User: The target is a SIMPL domain-containing protein from Deinococcus.

Target sequence: MAEYAIIERPVGVSVFGSSVQRVRPDRVILQFTVRHTDPEPRQAYARTQADARAIAAFLSEQPYLTFGQSGSDLYPQDCHRRSESGPPTYLASTKFEVRLTDLTRLESLMTALVDFQVQQFDRTAFTTTRLREVRQQVRREAVHSARQKAALYAEEAGVQLGPLLHLQDLNPDHLRRSQGHHAEPRHDDLLLRDEMSLHPHAVTVGAAVTLVYALA

Starting minibinder: SRRELLRRFRRFARFLRRVYRRRFPDEADEIDGLDDDEIAEYFERHPEELAAMNSVFVYLFRYFREALADS

Modelled complex:
């Protein structure tokens, strides 16, 4: 088979389209760790368990959240040399994950956790229940953007836009961290920045496609 | 009330100092000796340090500042 026979057809126009929206979050996932250290392993464990029980009881009474907790872990902190001296200590810990459905309650929740002496907050994720809806909207916009671009190229080239030959979904969630990447073109950065009321925890939802149209 | 909101904000500032000292022990001198209001001013000037500790602290700090401005 001749190699150049596979060139057969850069026929048509290939266009890229993308769209991004920022959505205010309406949910948050909060992960935190209840922990104590003590030279006595039973004391580290008992204090961690007491705090975890009190926190779980409090969380169970809140209608605007759900939560889960791990079992308690216990391990020595000086399993090899850490500071080369000092008595060995034990760390007991229990992890919590809280899903909060009413962000107006986030301040009071955090205040309560501080009052419970929670000192280690691990991961926080602000999310939206509108993710599916907004993703559909940005996908439509990405396709529309690409089609308009193809139509413009055909018009300026003096040809007509034919049927769609190929569509490739460039799922930006799989672009290795959709990274509004510092290497991206400036105009894409401008589209991603809303100077008027950018919410620092806005959920960014994007879509990107490549379309190939025939030309007639 | 504004008084209660301010009390909670100052408590939050003291909590942030504790987290900061634990997370960045070599840099604790920058906030040692600050009172609760001065700590709040420090983090207002350094929101990146709030984010480095946890993004929920950025949210909560902004919540308090906006709520206090409205009261």
């Amino acid at each position: 088979m001749a190699e150049y026979a596979i060139i057969e057809r850069p026929v048509g126009v290939s266009v890229f389209g993308s769209s991004v929206q920022r959505v205010r979050p309406d949910r948050v996932i909060l992960q935190f760790t209840v922990r104590h250290t003590d030279p006595e392993p039973r004391q580290a464990y008992a204090r961690t368990q007491a705090d975890a029980r009190a926190i779980a009881a409090f969380l169970s009474e809140q209608p605007y959240l759900t939560f889960g907790q791990s079992g308690s872990d216990l391990y020595p902190q000086d399993c090899h040399r850490r500071s080369e001296s000092g008595p060995p200590t034990y760390l007991a810990s229990t992890k919590f994950e809280v899903r909060l459905t009413d962000l107006t309650r986030l301040e009071s929740l955090m205040t309560a956790l501080v009052d419970f002496q929670v000192q280690q907050f691990d991961r926080t994720a602000f999310t939206t229940t509108r993710l599916r809806e907004v993703r559909q909207q940005v996908r439509r916009e990405a396709v529309h953007s690409a089609r308009q671009k193809a139509a413009l190229y055909a018009e300026e080239a003096g040809v007509q836009l034919g049927p769609l030959l190929h569509l490739q979904d460039l799922n930006p969630d799989h672009l290795r961290r959709s990274q509004g990447h510092h290497a991206e073109p400036r105009h894409d950065d401008l589209l991603l920045r809303d100077e008027m009321s950018l919410h620092p925890h806005a959920v960014t939802v994007g879509a990107a496609v490549t379309l190939v149209y025939a030309l007639a | 009330s504004r008084r209660e909101l301010l009390r909670r904000f100052r408590r939050f500032a003291r909590f942030l100092r504790r987290v900061y000292r634990r997370r960045f022990p070599d840099e604790a001198d920058e906030i040692d000796g600050l009172d609760d209001d001065e700590i709040a001013e420090y983090f207002e000037r350094h929101p990146e340090e709030l984010a480095a500790m946890n993004s929920v602290f950025v949210y909560l700090f902004r919540y308090f500042r906006e709520a206090l401005a409205d009261s």

Model: All structures and outcomes here are predictions, and none of these binders has been made or measured.

User: What does R11Q+I31V+Y63N do to the binder in the first round?

Model: Arg11 forms a salt bridge with target Asp115, Tyr63 rests against target Glu107, and Ile31 has no lasting target contact. The combination is predicted to be advantageous and becomes the parent. Gln11 and Val31 make no stable contact, while Asn63 hydrogen-bonds to target His199. The binder shifts, losing some contacts with target Phe121, and its Arg18 takes over the Asp115 bridge. This rearrangement may explain the gain, though no single change can be credited.

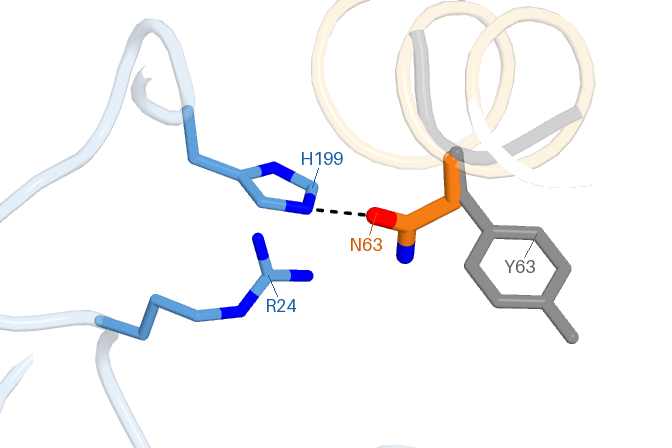
Y63N, with the old side chain gray, the new one orange, and target Arg24 and His199 blue. The close-ups each come from a single predicted structure, whose polar contacts are dashed; some don't hold up in repeat predictions, and the text doesn't count them.

User: What about N54Y+Y59I?

Model: Loop residue Asn54 touches target Phe121 and hydrogen-bonds to Thr124. Tyr59, on helix 4, nestles among target Leu103, Leu106, Phe126, His199 and His201. The variant is a far poorer predicted binder, with no reliable placement. Isoleucine may underfill the ring's space, or Tyr54 may be too bulky.

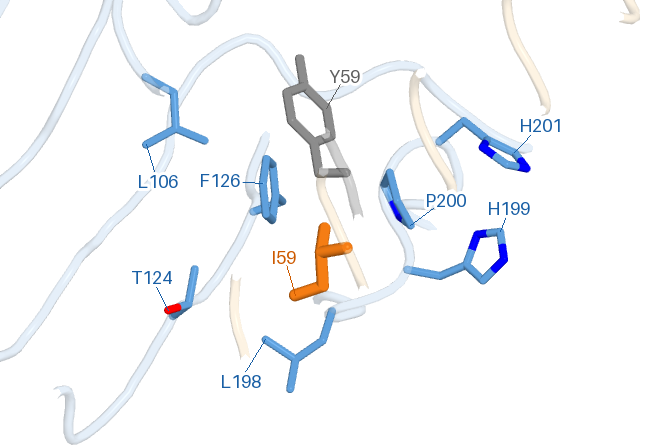
Y59I beside target Leu106, Phe126, His199 and His201.

User: And R8H+S55D+N63H?

Model: Arg8 pairs with target Glu107, the Ser55 backbone bonds to target His201, and Asn63 to target His199. The calculation strongly disfavors this set and leaves its position uncertain. Mostly neutral histidine is probably a weak substitute in a salt bridge, but any of these changes could be responsible.

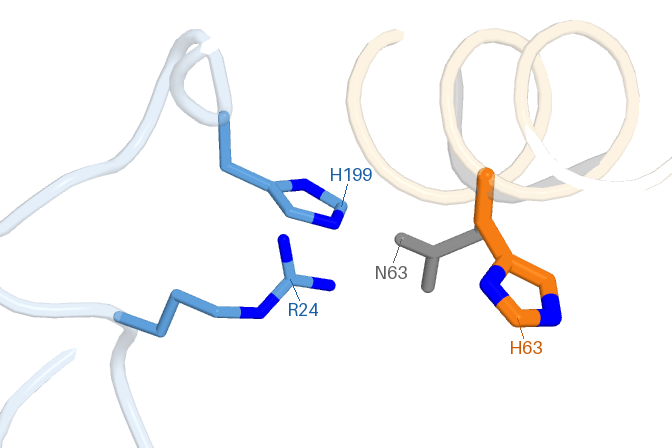
N63H overlaid on the parent's pose, with target Arg24 and His199.

User: How does F57A+F64V fare?

Model: These helix 4 rings lie against target Met110 and Glu107, respectively. Replacing them is predicted to be severely damaging. No dependable complex emerges, plausibly because the smaller side chains bury less surface.

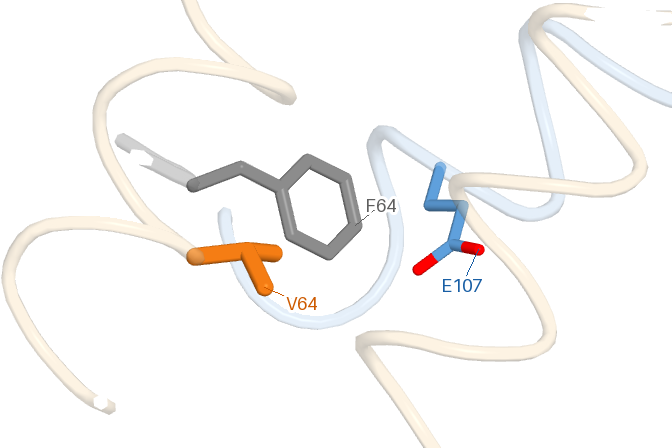
F64V next to target Glu107.

User: What happens with R8S+V19I+L60I?

Model: Arg8 bridges to target Glu107, Val19 touches target Val114, and Leu60 meets target Leu106 and Glu107. The result is a much poorer predicted binder, without a trustworthy arrangement. The lost charge may matter, as may the different shape of isoleucine at either site.

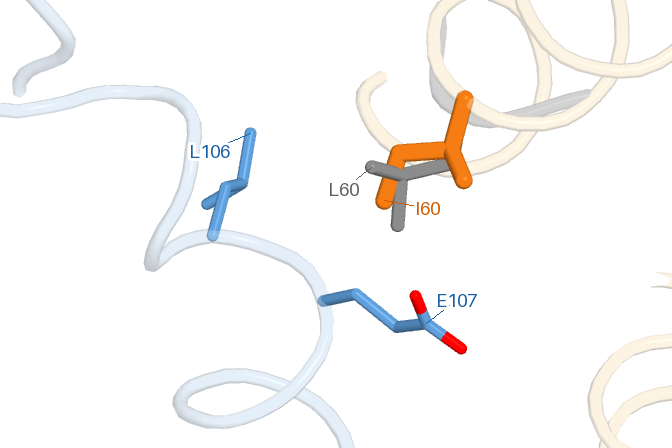
L60I superimposed on the parent's pose, near target Leu106 and Glu107.

User: What about D26E+R62Y?

Model: Loop residue Asp26 has no regular target partner. Arg62, on helix 4, bonds to the backbone of target Ser197 and touches Pro200. This pair is favored by the calculation and joins the parent. Glu26 remains unengaged, while Tyr62 bonds to the target's Leu198 backbone and lies along Leu198, His199 and Pro200. A ring covering that loop is the likelier cause, although it is not tried alone.

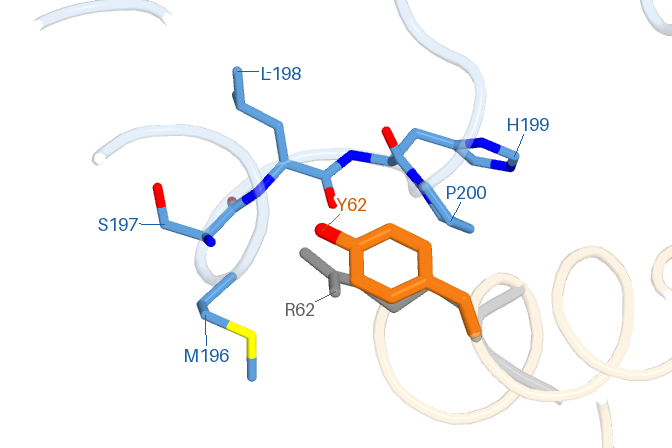
R62Y alongside target Ser197, Leu198, His199 and Pro200.

User: And V56Y+Y59S?

Model: Val56 sits among target Leu106, Met110, Thr124 and Phe126, and Tyr59 occupies the adjoining patch. These changes are predicted to be highly damaging, and the binder cannot be placed with confidence. Tyrosine may crowd the valine's site while serine leaves a hydrophobic surface uncovered.

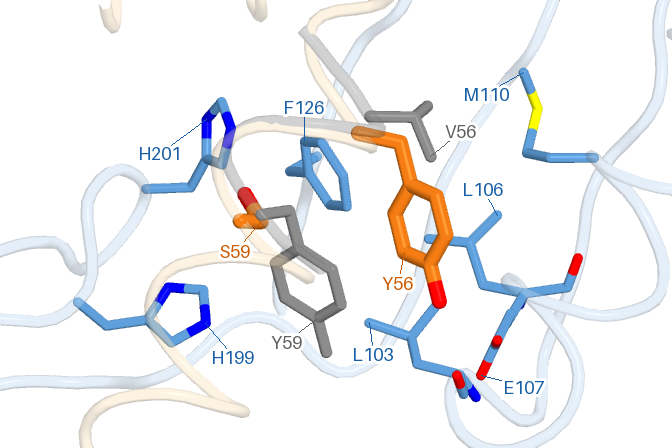
V56Y+Y59S overlaid on the parent's pose, with target Leu103, Leu106, Met110 and Phe126.

User: What does R22A+S55G+Y62R do?

Model: Arg22 hydrogen-bonds to target Gln117 and the Val114 backbone, and touches Gln119. Ser55 grazes target Thr124, Phe126 and His201, while Tyr62 covers target Leu198 through Pro200. The set is heavily disfavored by the calculation. Ala22 has no lasting contact, and the Gly55 backbone bonds to target His201. Arg62 keeps the bond to target Leu198 but rests only on Pro200. Reduced loop coverage, or glycine loosening the helix, could contribute.

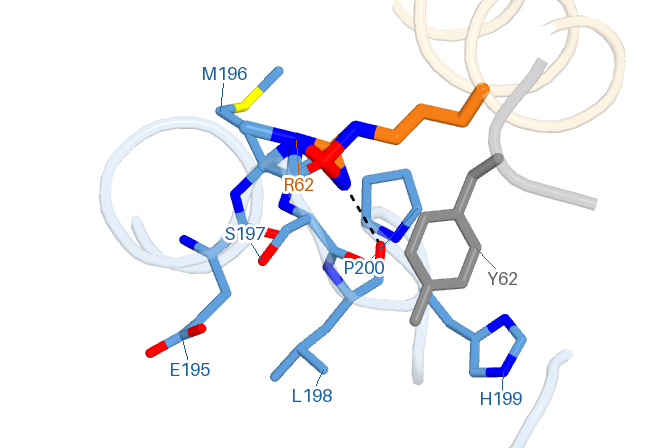
Y62R beside target Leu198, His199 and Pro200.

User: How about R18K+R22H+S55T?

Model: Arg18 pairs with target Asp115, Arg22 reaches target Val114, Gln117 and Gln119, and Ser55 only brushes the surface. This is a far poorer predicted binder, with no clear bound position. Shorter side chains on helix 1 might miss their partners, or threonine's extra methyl might fit badly.

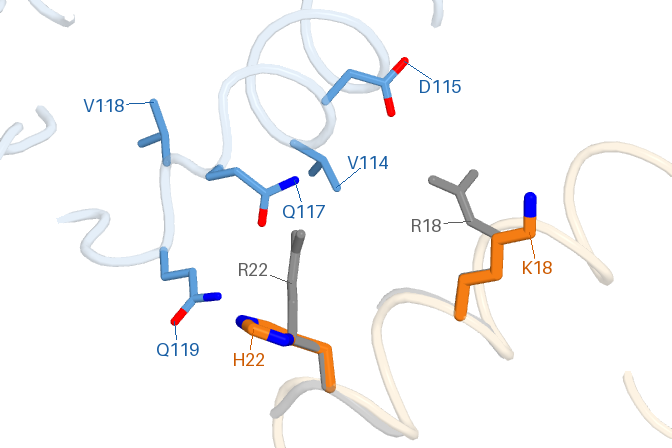
R18K+R22H laid over the parent's pose, with target Val114, Asp115, Gln117 and Gln119.

User: What comes of F15Q+R18H+V56W?

Model: Phe15 leans on target Thr111 and Val114, Arg18 bridges to target Asp115, and Val56 fits beside target Leu106 and Met110. The calculation strongly disfavors the variant and yields no credible complex. Tryptophan may be oversized, while the other changes probably weaken a hydrophobic contact and a salt bridge.

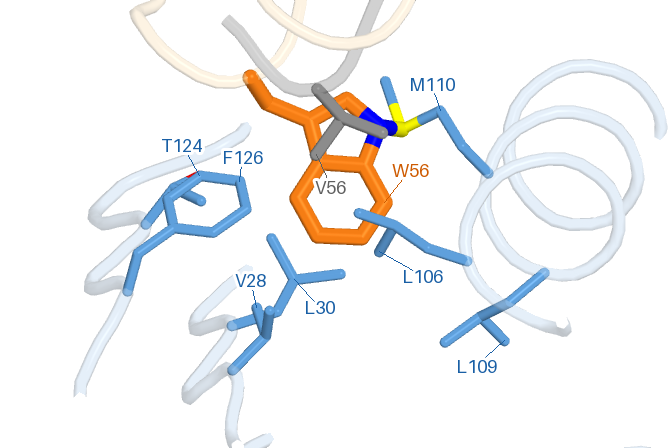
V56W among target Leu106, Met110, Thr124 and Phe126.

User: And R18K+Y59M?

Model: Arg18 holds target Asp115, and Tyr59 spans the target patch from Leu103 to His201. Changing both is predicted to be very damaging, leaving the new contacts uncertain. Flexible methionine may not replace a broad ring. However, lysine also appears in an earlier losing variant, so keeping the charge may not suffice.

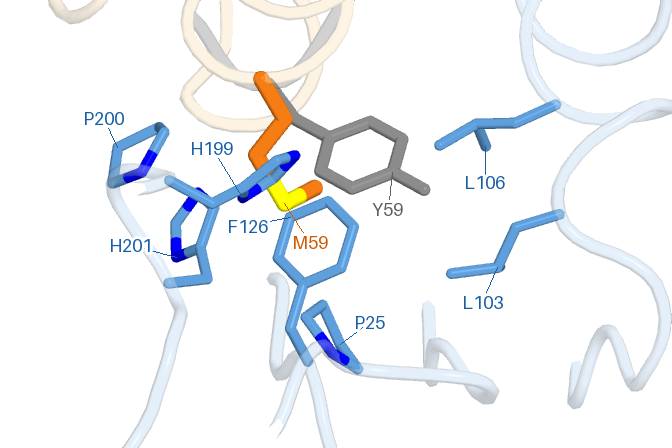
Y59M superimposed on the parent's pose, with target Leu103, Leu106, Phe126, His199 and His201.

User: What about R8E+F12I?

Model: Both helix 1 residues meet target Glu107, Arg8 through charge and Phe12 through packing. The pair makes a much poorer predicted binder that lacks a settled position. Repulsion between Glu8 and the target glutamate is a plausible cause, though losing the ring may add to it.

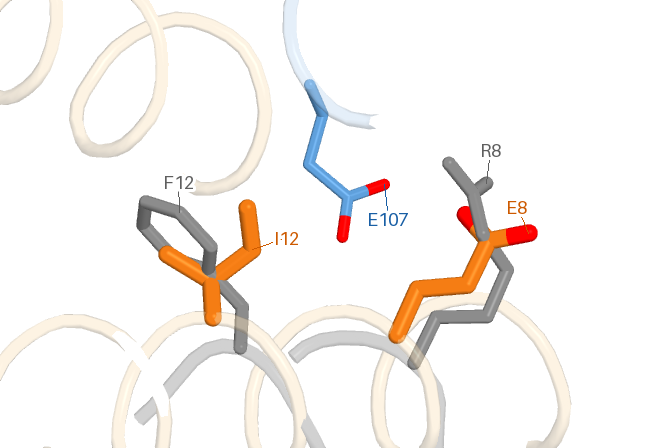
R8E+F12I near target Glu107.

User: How does F15L+R22A+D29S fare?

Model: Phe15 contacts target Thr111 and Val114, Arg22 bonds to target Val114 and Gln117, and loop residue Asp29 has no consistent target contact. The calculation favors this set, making it the parent. Leu15 keeps the ring's partners, Ala22 touches target Gln119, and Ser29 stays unengaged. Val19 moves from target Val114 to Phe121, which binder Phe57 also reaches. Asn54 gains a bond to the target's Asp122 backbone, while Phe12 leaves target Glu107. Smaller side chains may let the binder settle against the target strand. The result also suggests that R22A alone does not explain the loss with R22A+S55G+Y62R.

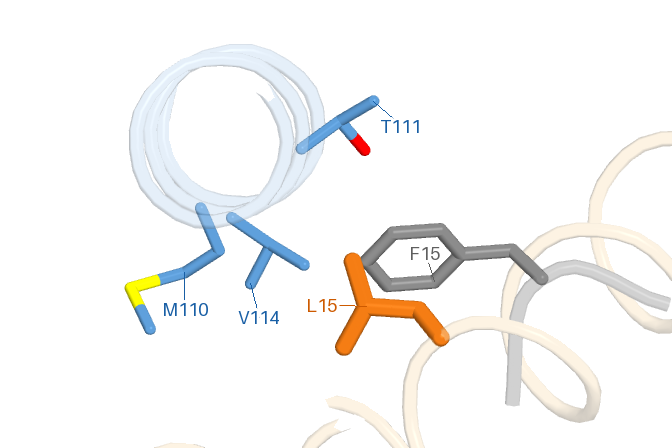
F15L beside target Met110, Thr111 and Val114.

User: What does R8E+L15Y+V19L do?

Model: Arg8 pairs with target Glu107, Leu15 rests on target Thr111 and Val114, and Val19 meets target Phe121. The combination is predicted to be severely damaging, with no reliable bound arrangement. Charge repulsion and crowding by larger side chains are both possible.

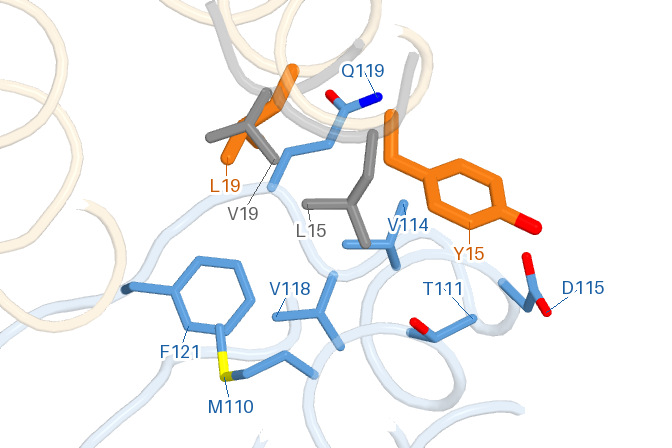
L15Y+V19L with target Thr111, Val114 and Phe121.

User: And P47A+E48L?

Model: Both helix 3 residues skim target Arg193. The variant is a poorer predicted binder, so the parent stays. Ala47 and Leu48 brush target Leu191 instead, and such faint contacts do not explain the decline.

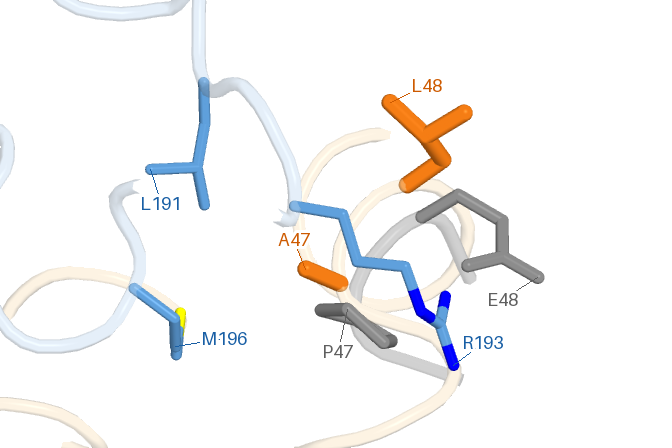
P47A+E48L near target Leu191, Arg193 and Met196.

User: Which design is best overall?

Model: It carries R11Q+F15L+R22A+D26E+D29S+I31V+R62Y+Y63N and is a far better predicted binder than the start, with a confidently modelled interface.

Final sequence: SRRELLRRFRQFARLLRRVYRARFPEEASEVDGLDDDEIAEYFERHPEELAAMNSVFVYLFYNFREALADS

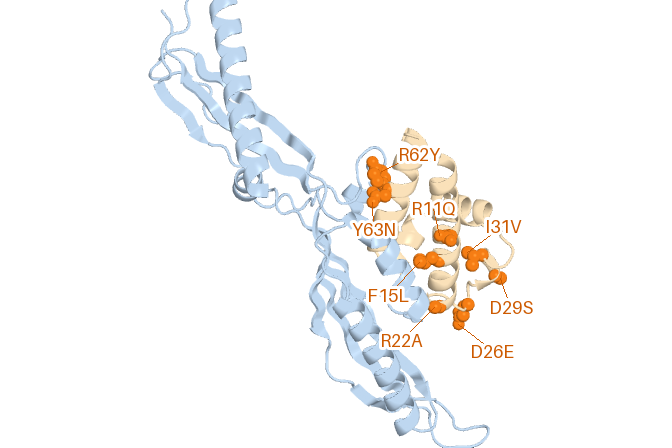
The whole final complex, target pale blue and binder pale orange, with side chains that differ from the start as orange spheres.

User: What does this target want from a binder?

Model: The predictions favor a hydrophobic face on helix 4: compact Val56, aromatic Phe57 and Tyr59, and Leu60, covering the target around Leu106, Met110, Phe121 and Phe126, with binder Phe64 against Glu107. The target's Leu198 to His201 loop appears to suit tyrosine at binder position 62 and a small hydrogen-bonding residue at 63, while binder Asn54 bonds to the nearby strand.

On helix 1, the favored pattern is Arg8 and Arg18 opposite target Glu107 and Asp115, with modest hydrophobic side chains at binder positions 15 and 19. The calculations disfavor variants that enlarge position 56, remove rings at 57, 59, 62 or 64, or replace Ser55 or either of those arginines. Because every round combines changes, each of these preferences remains an inference.